# Changing a minibinder for a Sphingomonas sugar transport protein

The target is an ABC-type sugar transport system substrate-binding protein from Sphingomonas, or possibly one domain of it.

Target sequence: MSRLSMRRTLIAMAATAALPALAAAAPGGETIYVHQYFSDDSYTEQVGRELDRCTQQGVQAGTLFGTWTPYVIDTPTAICRDGNKYPLE

Starting binder sequence: QQQRQRRRLPRPLRRRIRRAIRRRLRRRGLGRQYRATRRLVRAGRVSQLTTPDQQLMYIFVMLDENPEVDESEFFQDDDEILQMLEFLQ

In silico complex, binder last:
């Protein structure tokens, strides 16, 4: 699990999930992932890395460091809502 | 003009980025490529910088030669910079 510091951000997007225990709701929004790209299907040599960006229009692609490949592991890191990042719960 | 909402990179993070880039340049023997990239940047021909190593060198050249440059031109936030550092390790 990646630890992310929350910072003030102006970008907004809202989503709501209804729930639970008497209307307790899960945090709404879109999930932010880190994408690791590997050289082959053994998933041993990382050749690319990318973090999704959180914007007011939702999740968008971030800067790719390295090379895209079809051998990807996606790891959730945060929730994007209204352009702000929130911790996973 | 100043941007009150903009986030300048903390000085320790900028030093960490420079060290990581220099370490990679040294490990890969890329001093000539660094200088070639710097020449293209000074000539305004950055569209020719397409490989991951060239993109990292472009960022390093810009940070090194232009202390007034706004880091938001390369990164959305500190989390994206941390992903670059993770990839460089």
């Amino acid at each position: 699990m990646s630890r992310l510091s929350m910072r003030r951000t102006l970008i907004a997007m809202a989503a709501t999930a209804a729930l639970p225990a008497l209307a307790a709701a899960a945090p709404g929004g879109e999930t932010i992932y880190v994408h690791q790209y590997f050289s082959d299907d053994s998933y041993t040599e990382q050749v690319g890395r990318e973090l999704d960006r959180c914007t007011q229009q939702g999740v968008q692609a971030g800067t790719l460091f390295g090379t895209w490949t079809p051998y990807v592991i996606d790891t959730p890191t945060a929730i994007c809502r209204d352009g702000n990042k929130y911790p996973l719960e | 003009q100043q941007q009150r909402q903009r986030r300048r990179l903390p000085r320790p993070l900028r030093r960490r980025i420079r060290r990581a880039i220099r370490r990679r340049l040294r490990r890969r023997g890329l001093g000539r490529q660094y200088r070639a990239t710097r020449r293209l940047v000074r000539a305004g021909r950055v569209s020719q910088l397409t490989t991951p190593d060239q993109q990292l060198m472009y960022i390093f050249v810009m940070l090194d030669e232009n202390p007034e440059v706004d880091e938001s031109e390369f990164f959305q936030d500190d989390d994206e910079i941390l992903q670059m550092l993770e990839f460089l390790q």

All structures and binding effects here are computational predictions, and none comes from an experiment.

## Round 1: Phe74→Asn/Gln76→Asn

Which is predicted to bind more tightly, this variant or the parent sequence (the best design so far)? The parent does, and it stays.

Both changes lie in a binder loop. Phe74 only grazes the target's Arg53 and Thr63, while Gln76 rests against Arg53 and hydrogen-bonds to the backbone of Cys54. The variant cannot be placed reliably. A shorter amide may miss that backbone, but losing the ring could matter too.

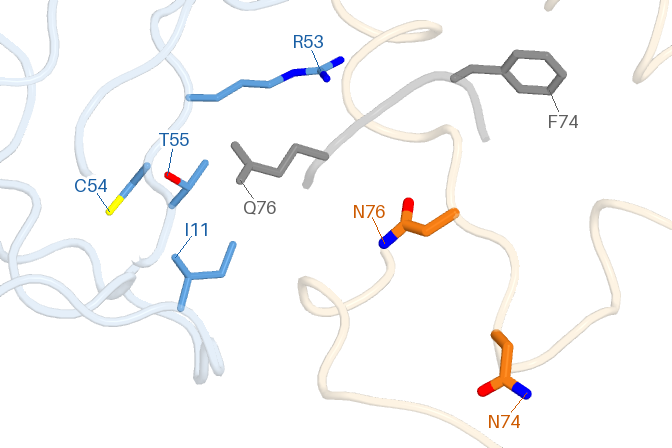
Phe74→Asn/Gln76→Asn is overlaid on the parent's pose near target Arg53, Cys54 and Thr55, with old side chains gray, new ones orange and target residues blue. These views use one predicted model apiece and draw its polar contacts as dashes; only those that persist from model to model count as bonds in the text.

## Round 2: Glu80→Ser

Does this variant gain or lose predicted affinity? It loses affinity, and the parent stays.

Glu80, in the binder's fourth helix, forms a salt bridge with the target's Arg53 and a hydrogen bond to the Thr63 backbone. Serine is uncharged and much shorter, which probably explains why no dependable binding position emerges.

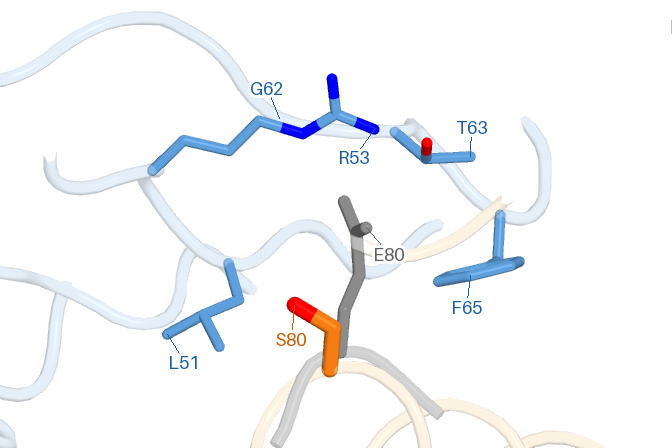
Glu80→Ser is overlaid on the parent's pose near target Arg53, Thr63 and Phe65.

## Round 3: Arg7→Lys/Met84→Ile

Is this pair a gain or a loss for modelled binding? Seemingly a loss, so neither change is kept.

The binder's loop residue Arg7 has no lasting target contact, whereas Met84, in helix 4, lies against the target's Phe65. The variant's placement is uncertain. Isoleucine branches near the backbone and may fit that ring poorly, though its effect is not isolated.

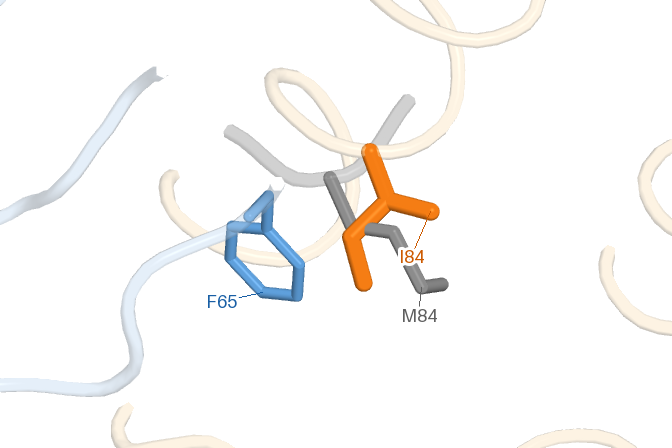
Met84→Ile is overlaid on the parent's pose beside target Phe65.

## Round 4: Met84→Phe

Does Met84→Phe hurt or help predicted binding? It helps greatly, and the variant becomes the parent sequence.

Phenylalanine meets the target's Phe65, as methionine did. The binder shifts, and its Gln76 loses the hydrogen bond to the target's Cys54 backbone. A broad aromatic face plausibly covers Phe65 better than flexible methionine or branched isoleucine, enough to outweigh that loss.

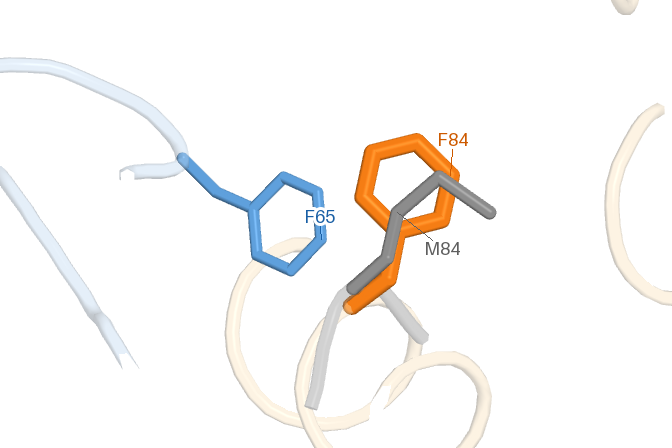
Met84→Phe is shown beside target Phe65.

## Round 5: Leu56→Ile

Does Leu56→Ile favour binding or disfavour it? The prediction disfavours it, and leucine stays.

Leu56, in the binder's third helix, touches the target's Phe65, but isoleucine holds no steady contact. The binder moves, bringing its Pro52 against target Gly66 and adding hydrogen bonds from Gln55 to the target's Leu64 backbone and from Glu80 to target Thr63. These apparently do not repay the lost hydrophobic contact.

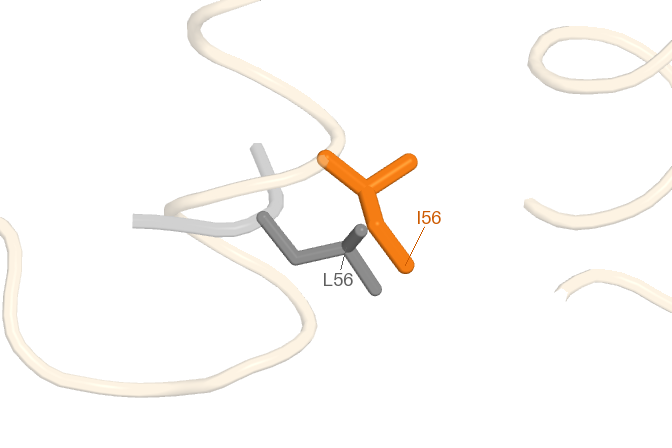
Leu56→Ile is shown with the old binder overlaid on the new pose and no target residue close enough to draw.

## Round 6: Asp53→Glu/Leu56→Phe/Leu82→Asn

Which is expected to bind more tightly, this variant or the parent sequence? The variant is, and all three changes carry forward.

In binder helix 3, Glu53 keeps aspartate's hydrogen bond to the target's Thr67 and also nestles against that residue. Phe56 retains the contact with target Phe65 and extends to Gly66, where the absence of a side chain may leave room for a ring. Position 82, in helix 4, has no regular contact either way. The added packing is a plausible cause, but no single change can take the credit.

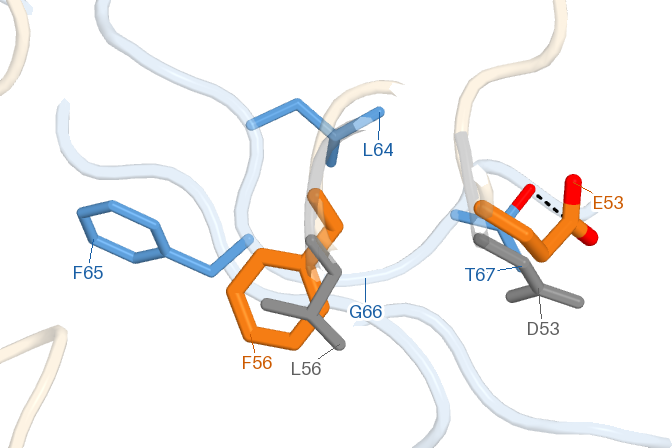
Leu56→Phe and Asp53→Glu are shown near target Phe65, Gly66 and Thr67.

## Round 7: Asp77→Gly

Does this variant gain or lose computed affinity? It loses a great deal and is dropped.

Asp77, in the loop before the binder's fourth helix, forms a salt bridge with the target's Lys85. With glycine, the complex has no trustworthy arrangement. Removing the charge is a likely cause, and glycine may also loosen the loop.

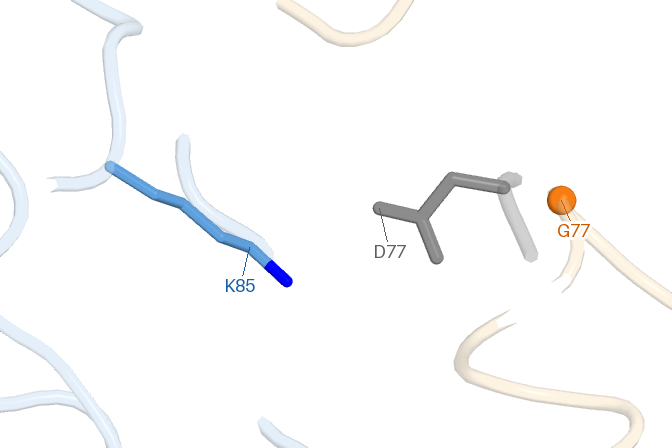
Asp77→Gly is shown with target Lys85.

## Round 8: Leu25→Ile

Is Leu25→Ile a gain or a loss for predicted binding? Seemingly a large loss, so the parent stays.

Neither side chain at this site in the binder's first helix steadily touches the target, yet the binder changes position. Contacts do not explain the result, though isoleucine might disturb the binder's own packing.

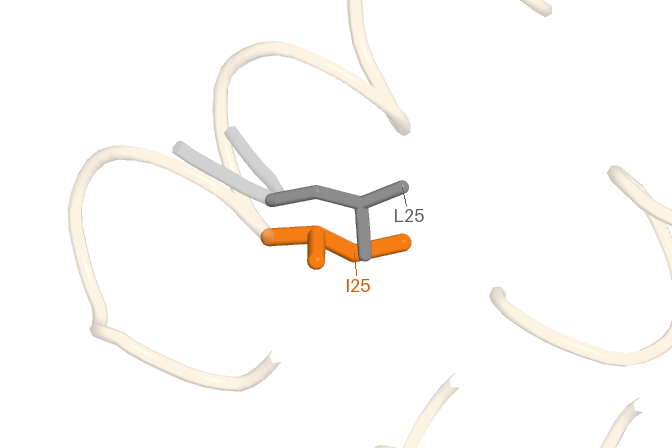
Leu25→Ile is shown with the old binder overlaid on the new pose and no target residue within drawing range.

## Round 9: Asp79→Ser/Glu86→Phe

Does this pair hurt or help modelled binding? It hurts badly and is discarded.

In binder helix 4, Asp79 forms a salt bridge with the target's Lys85, and Glu86 lies along the target's Arg49. The variant finds no convincing placement. Both changes remove negative charge beside a positive residue, so either could be responsible.

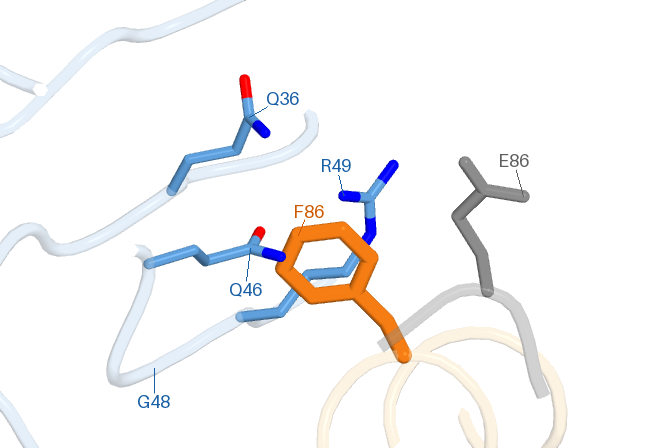
Glu86→Phe is overlaid on the parent's pose near target Gln46, Gly48 and Arg49.

## Round 10: Arg28→Leu/Pro52→His/Asp77→Ser

Does this combination favour binding or disfavour it? The prediction strongly disfavours it, leaving the parent in place.

The binder's loop residue Arg28 merely brushes target Glu45, Pro52 in helix 3 rests on target Thr67, and Asp77 pairs with target Lys85. The variant's binding position is unresolved. Serine, like glycine, removes the charge at 77, suggesting a shared cause, although the other changes may contribute.

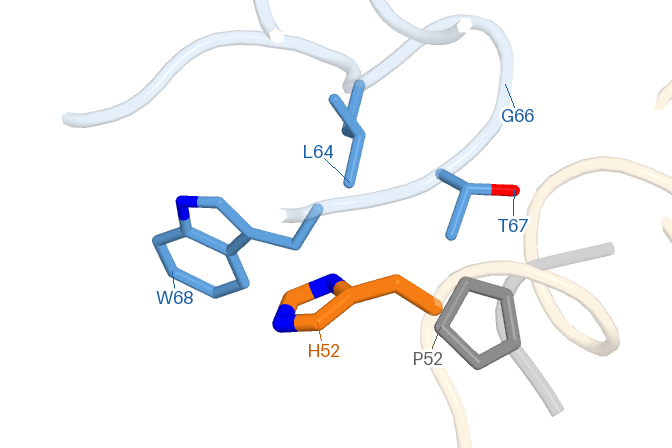
Pro52→His is shown near target Gly66, Thr67 and Trp68.

## Round 11: Arg32→Pro/Arg45→Leu

Which is predicted to bind more tightly, this variant or the parent sequence? The parent, by a wide margin, so it stays.

Neither binder position, 32 in helix 2 or 45 in a loop, holds a target contact before or after. Elsewhere, binder Arg28 gains a salt bridge with target Glu45, but Pro52 leaves target Thr67, and Phe74 and Glu80 lose hydrogen bonds to target Thr63. Proline may distort the helix and unsettle these distant contacts.

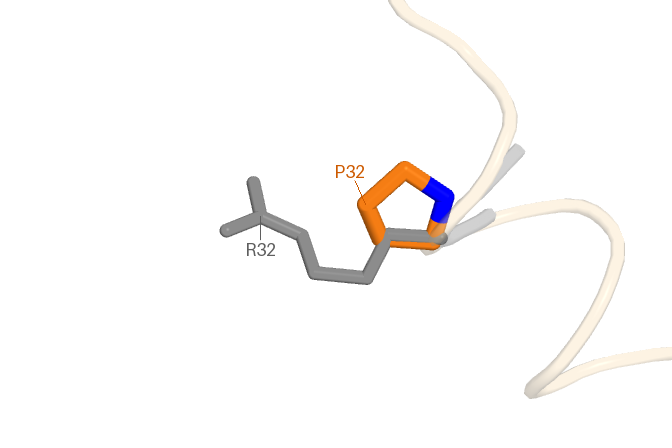
Arg32→Pro is shown with no target residue near enough to draw.

## Round 12: Arg45→Leu

Does Arg45→Leu alone gain or lose expected affinity? It loses affinity and is not kept.

This binder loop position again makes no steady contact, yet Glu80 loses its hydrogen bond to the target's Thr63 backbone, so the effect seems indirect. The loss is smaller than in the previous round, suggesting that Pro32 adds a cost of its own there.

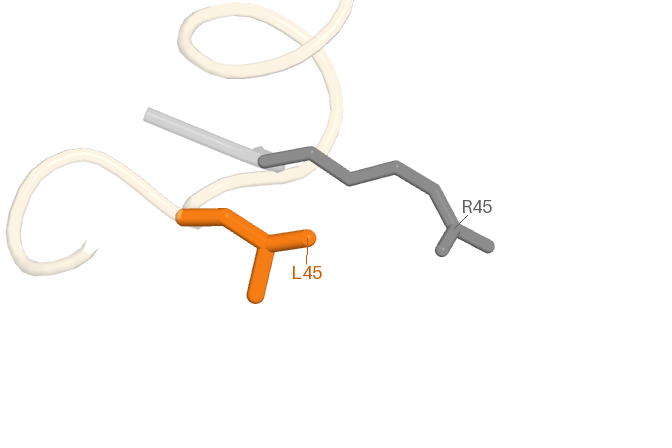
Arg45→Leu is shown without any target residue in drawing range.

## Round 13: Phe56→Tyr/Glu80→Ala/Phe87→Met

Is this trio a gain or a loss for computed binding? Seemingly a heavy loss, and the parent stays.

The binder's Phe56 covers target Phe65 and Gly66, while Glu80 touches Leu51 and bonds to Arg53 and Thr63. Phe87, in helix 4, spans the target's Gln46, Val47, Gly48, Arg49, Phe65 and Gly66. The variant cannot be positioned with confidence. Alanine removes a charge, methionine a broad ring, and tyrosine adds a hydroxyl, so the causes cannot be separated.

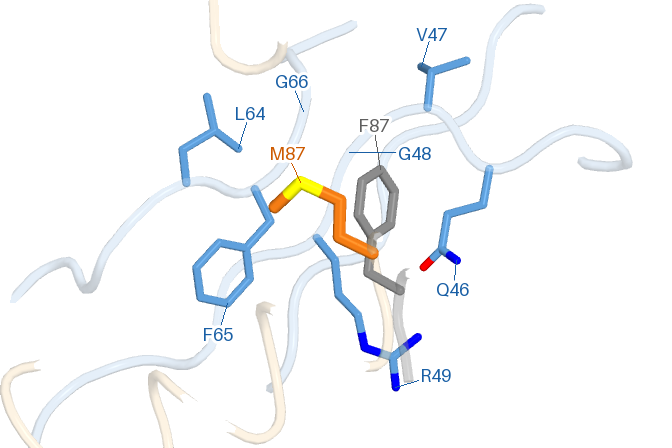
Phe87→Met is overlaid on the parent's pose near target Val47, Gly48, Arg49 and Phe65.

## Round 14: Arg28→Thr/Glu80→Phe/Gln83→Phe

Does this set hurt or help predicted binding? It hurts severely and is set aside.

Binder Arg28 has only its glancing contact with target Glu45. Glu80, however, pairs with target Arg53, and Gln83 in helix 4 lies against the target's Val34, Arg49 and Leu51 while hydrogen-bonding to Arg49. No reliable complex results. Phenylalanine cannot supply these polar bonds, so aromatic bulk may be ill suited here.

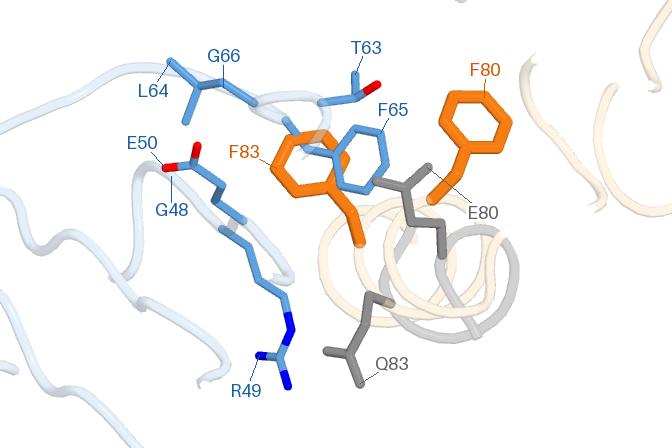
Glu80→Phe and Gln83→Phe are overlaid on the parent's pose near target Arg49, Thr63 and Phe65.

## Round 15: Phe56→Tyr/Phe74→Ser

Does this pair favour binding or disfavour it? The model strongly disfavours it, and both phenylalanines stay.

Binder Phe56 sits on target Phe65 and Gly66, and Phe74 hydrogen-bonds through its backbone to target Thr63. The variant's placement is doubtful. Tyrosine's hydroxyl may be hard to accommodate, or serine may alter the loop's shape. Neither change is tested alone.

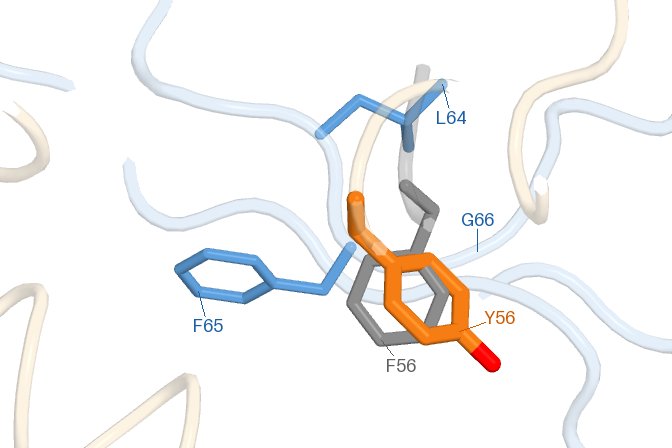
Phe56→Tyr is overlaid on the parent's pose near target Leu64, Phe65 and Gly66.

## Round 16: Phe60→Leu/Met62→Gln

Which is expected to bind more tightly, this variant or the parent sequence? The variant is, and it becomes the new parent.

Both positions lie in binder helix 3, with no persistent target contact before or after. Elsewhere, the backbone of binder Phe74 gains a hydrogen bond to target Arg53, and Glu80 gains one to target Thr63. The pair may help the binder settle against the target, though direct contacts do not show how.

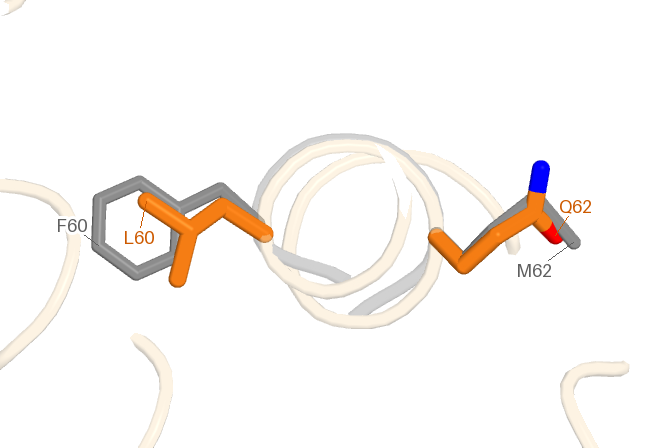
Phe60→Leu/Met62→Gln is shown with no target residue close enough to include.

## Round 17: Phe84→Ser

Does this variant gain or lose modelled affinity? It loses sharply, so Phe84 stays.

Small, polar serine replaces the binder ring that lies against target Phe65, and the binder no longer has a credible placement. Together with the methionine and isoleucine results, this suggests that position 84 needs a large hydrophobic surface, preferably a flat one.

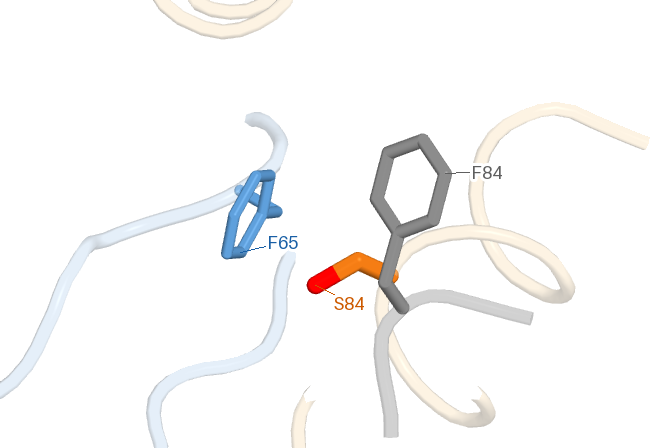
Phe84→Ser is shown beside target Phe65.

## Round 18: Ala36→Ser/Glu80→Gln

Is this pair a gain or a loss for predicted binding? Seemingly a large loss, and the parent stays.

Ala36, in binder helix 2, has no stable target contact. Glu80 forms a salt bridge with target Arg53, hydrogen-bonds to Thr63 and touches Phe65. The variant's position is left uncertain. Glutamine keeps glutamate's length without its charge, which points to the salt bridge, although Ser36 cannot be excluded.

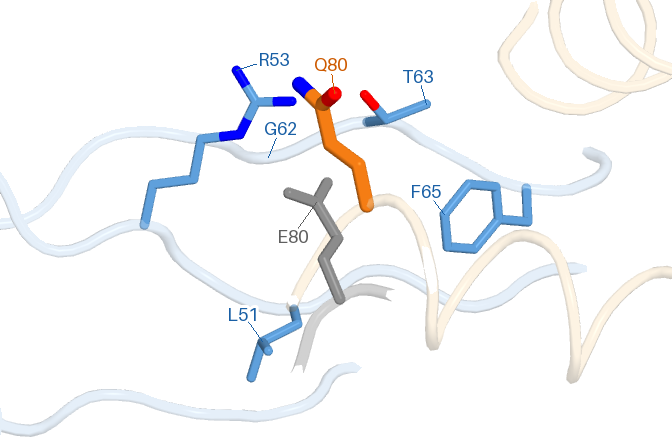
Glu80→Gln is overlaid on the parent's pose near target Arg53, Thr63 and Phe65.

## What the target wants from a binder

The best design comes from round 16 and carries Asp53→Glu/Leu56→Phe/Phe60→Leu/Met62→Gln/Leu82→Asn/Met84→Phe. It is predicted to bind far better than the starting binder, with a confidently modelled interface.

Final binder sequence: QQQRQRRRLPRPLRRRIRRAIRRRLRRRGLGRQYRATRRLVRAGRVSQLTTPEQQFMYILVQLDENPEVDESEFFQDDDEINQFLEFLQ

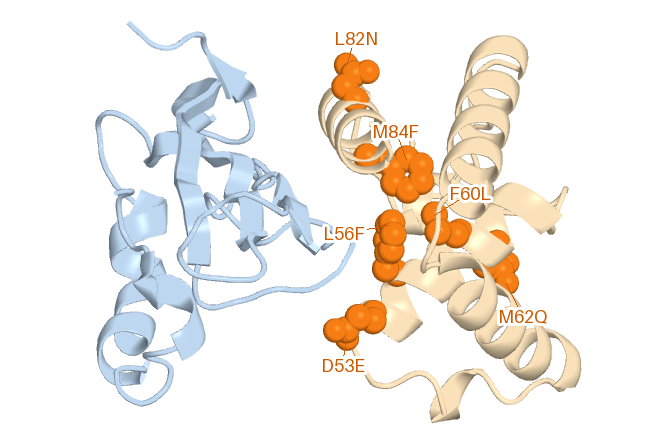
The final complex shows the target in pale blue and the binder in pale orange, with side chains that differ from the start as orange spheres.

The predictions favour aromatic packing around the target's Phe65, supplied by binder Phe56, Phe75, Phe84 and Phe87. The evidence is clearest at position 84, where single changes show a strong preference for phenylalanine over methionine or serine. Phe87 also reaches across the target strand from Val47 to Arg49, while binder Pro52 and Glu53 meet target Thr67.

Around this patch, the predictions favour acidic side chains facing the target's positive residues: Glu80 at Arg53, Asp77 and Asp79 at Lys85, and Glu86 beside Arg49. Every variant replacing one of these fares worse, though only positions 77 and 80 are tested alone. Binder Gln76 and Gln83 add hydrogen bonds to the target's Cys54 backbone and Arg49, respectively.

The predictions argue against neutralising those acids, putting a small polar residue at binder position 84, or using isoleucine at 56. Tyrosine at 56 and proline within helix 2 are also suspect, though seen only in combinations. Positions away from the target need care too, since Leu25→Ile and Arg45→Leu each weaken predicted binding without steadily touching it.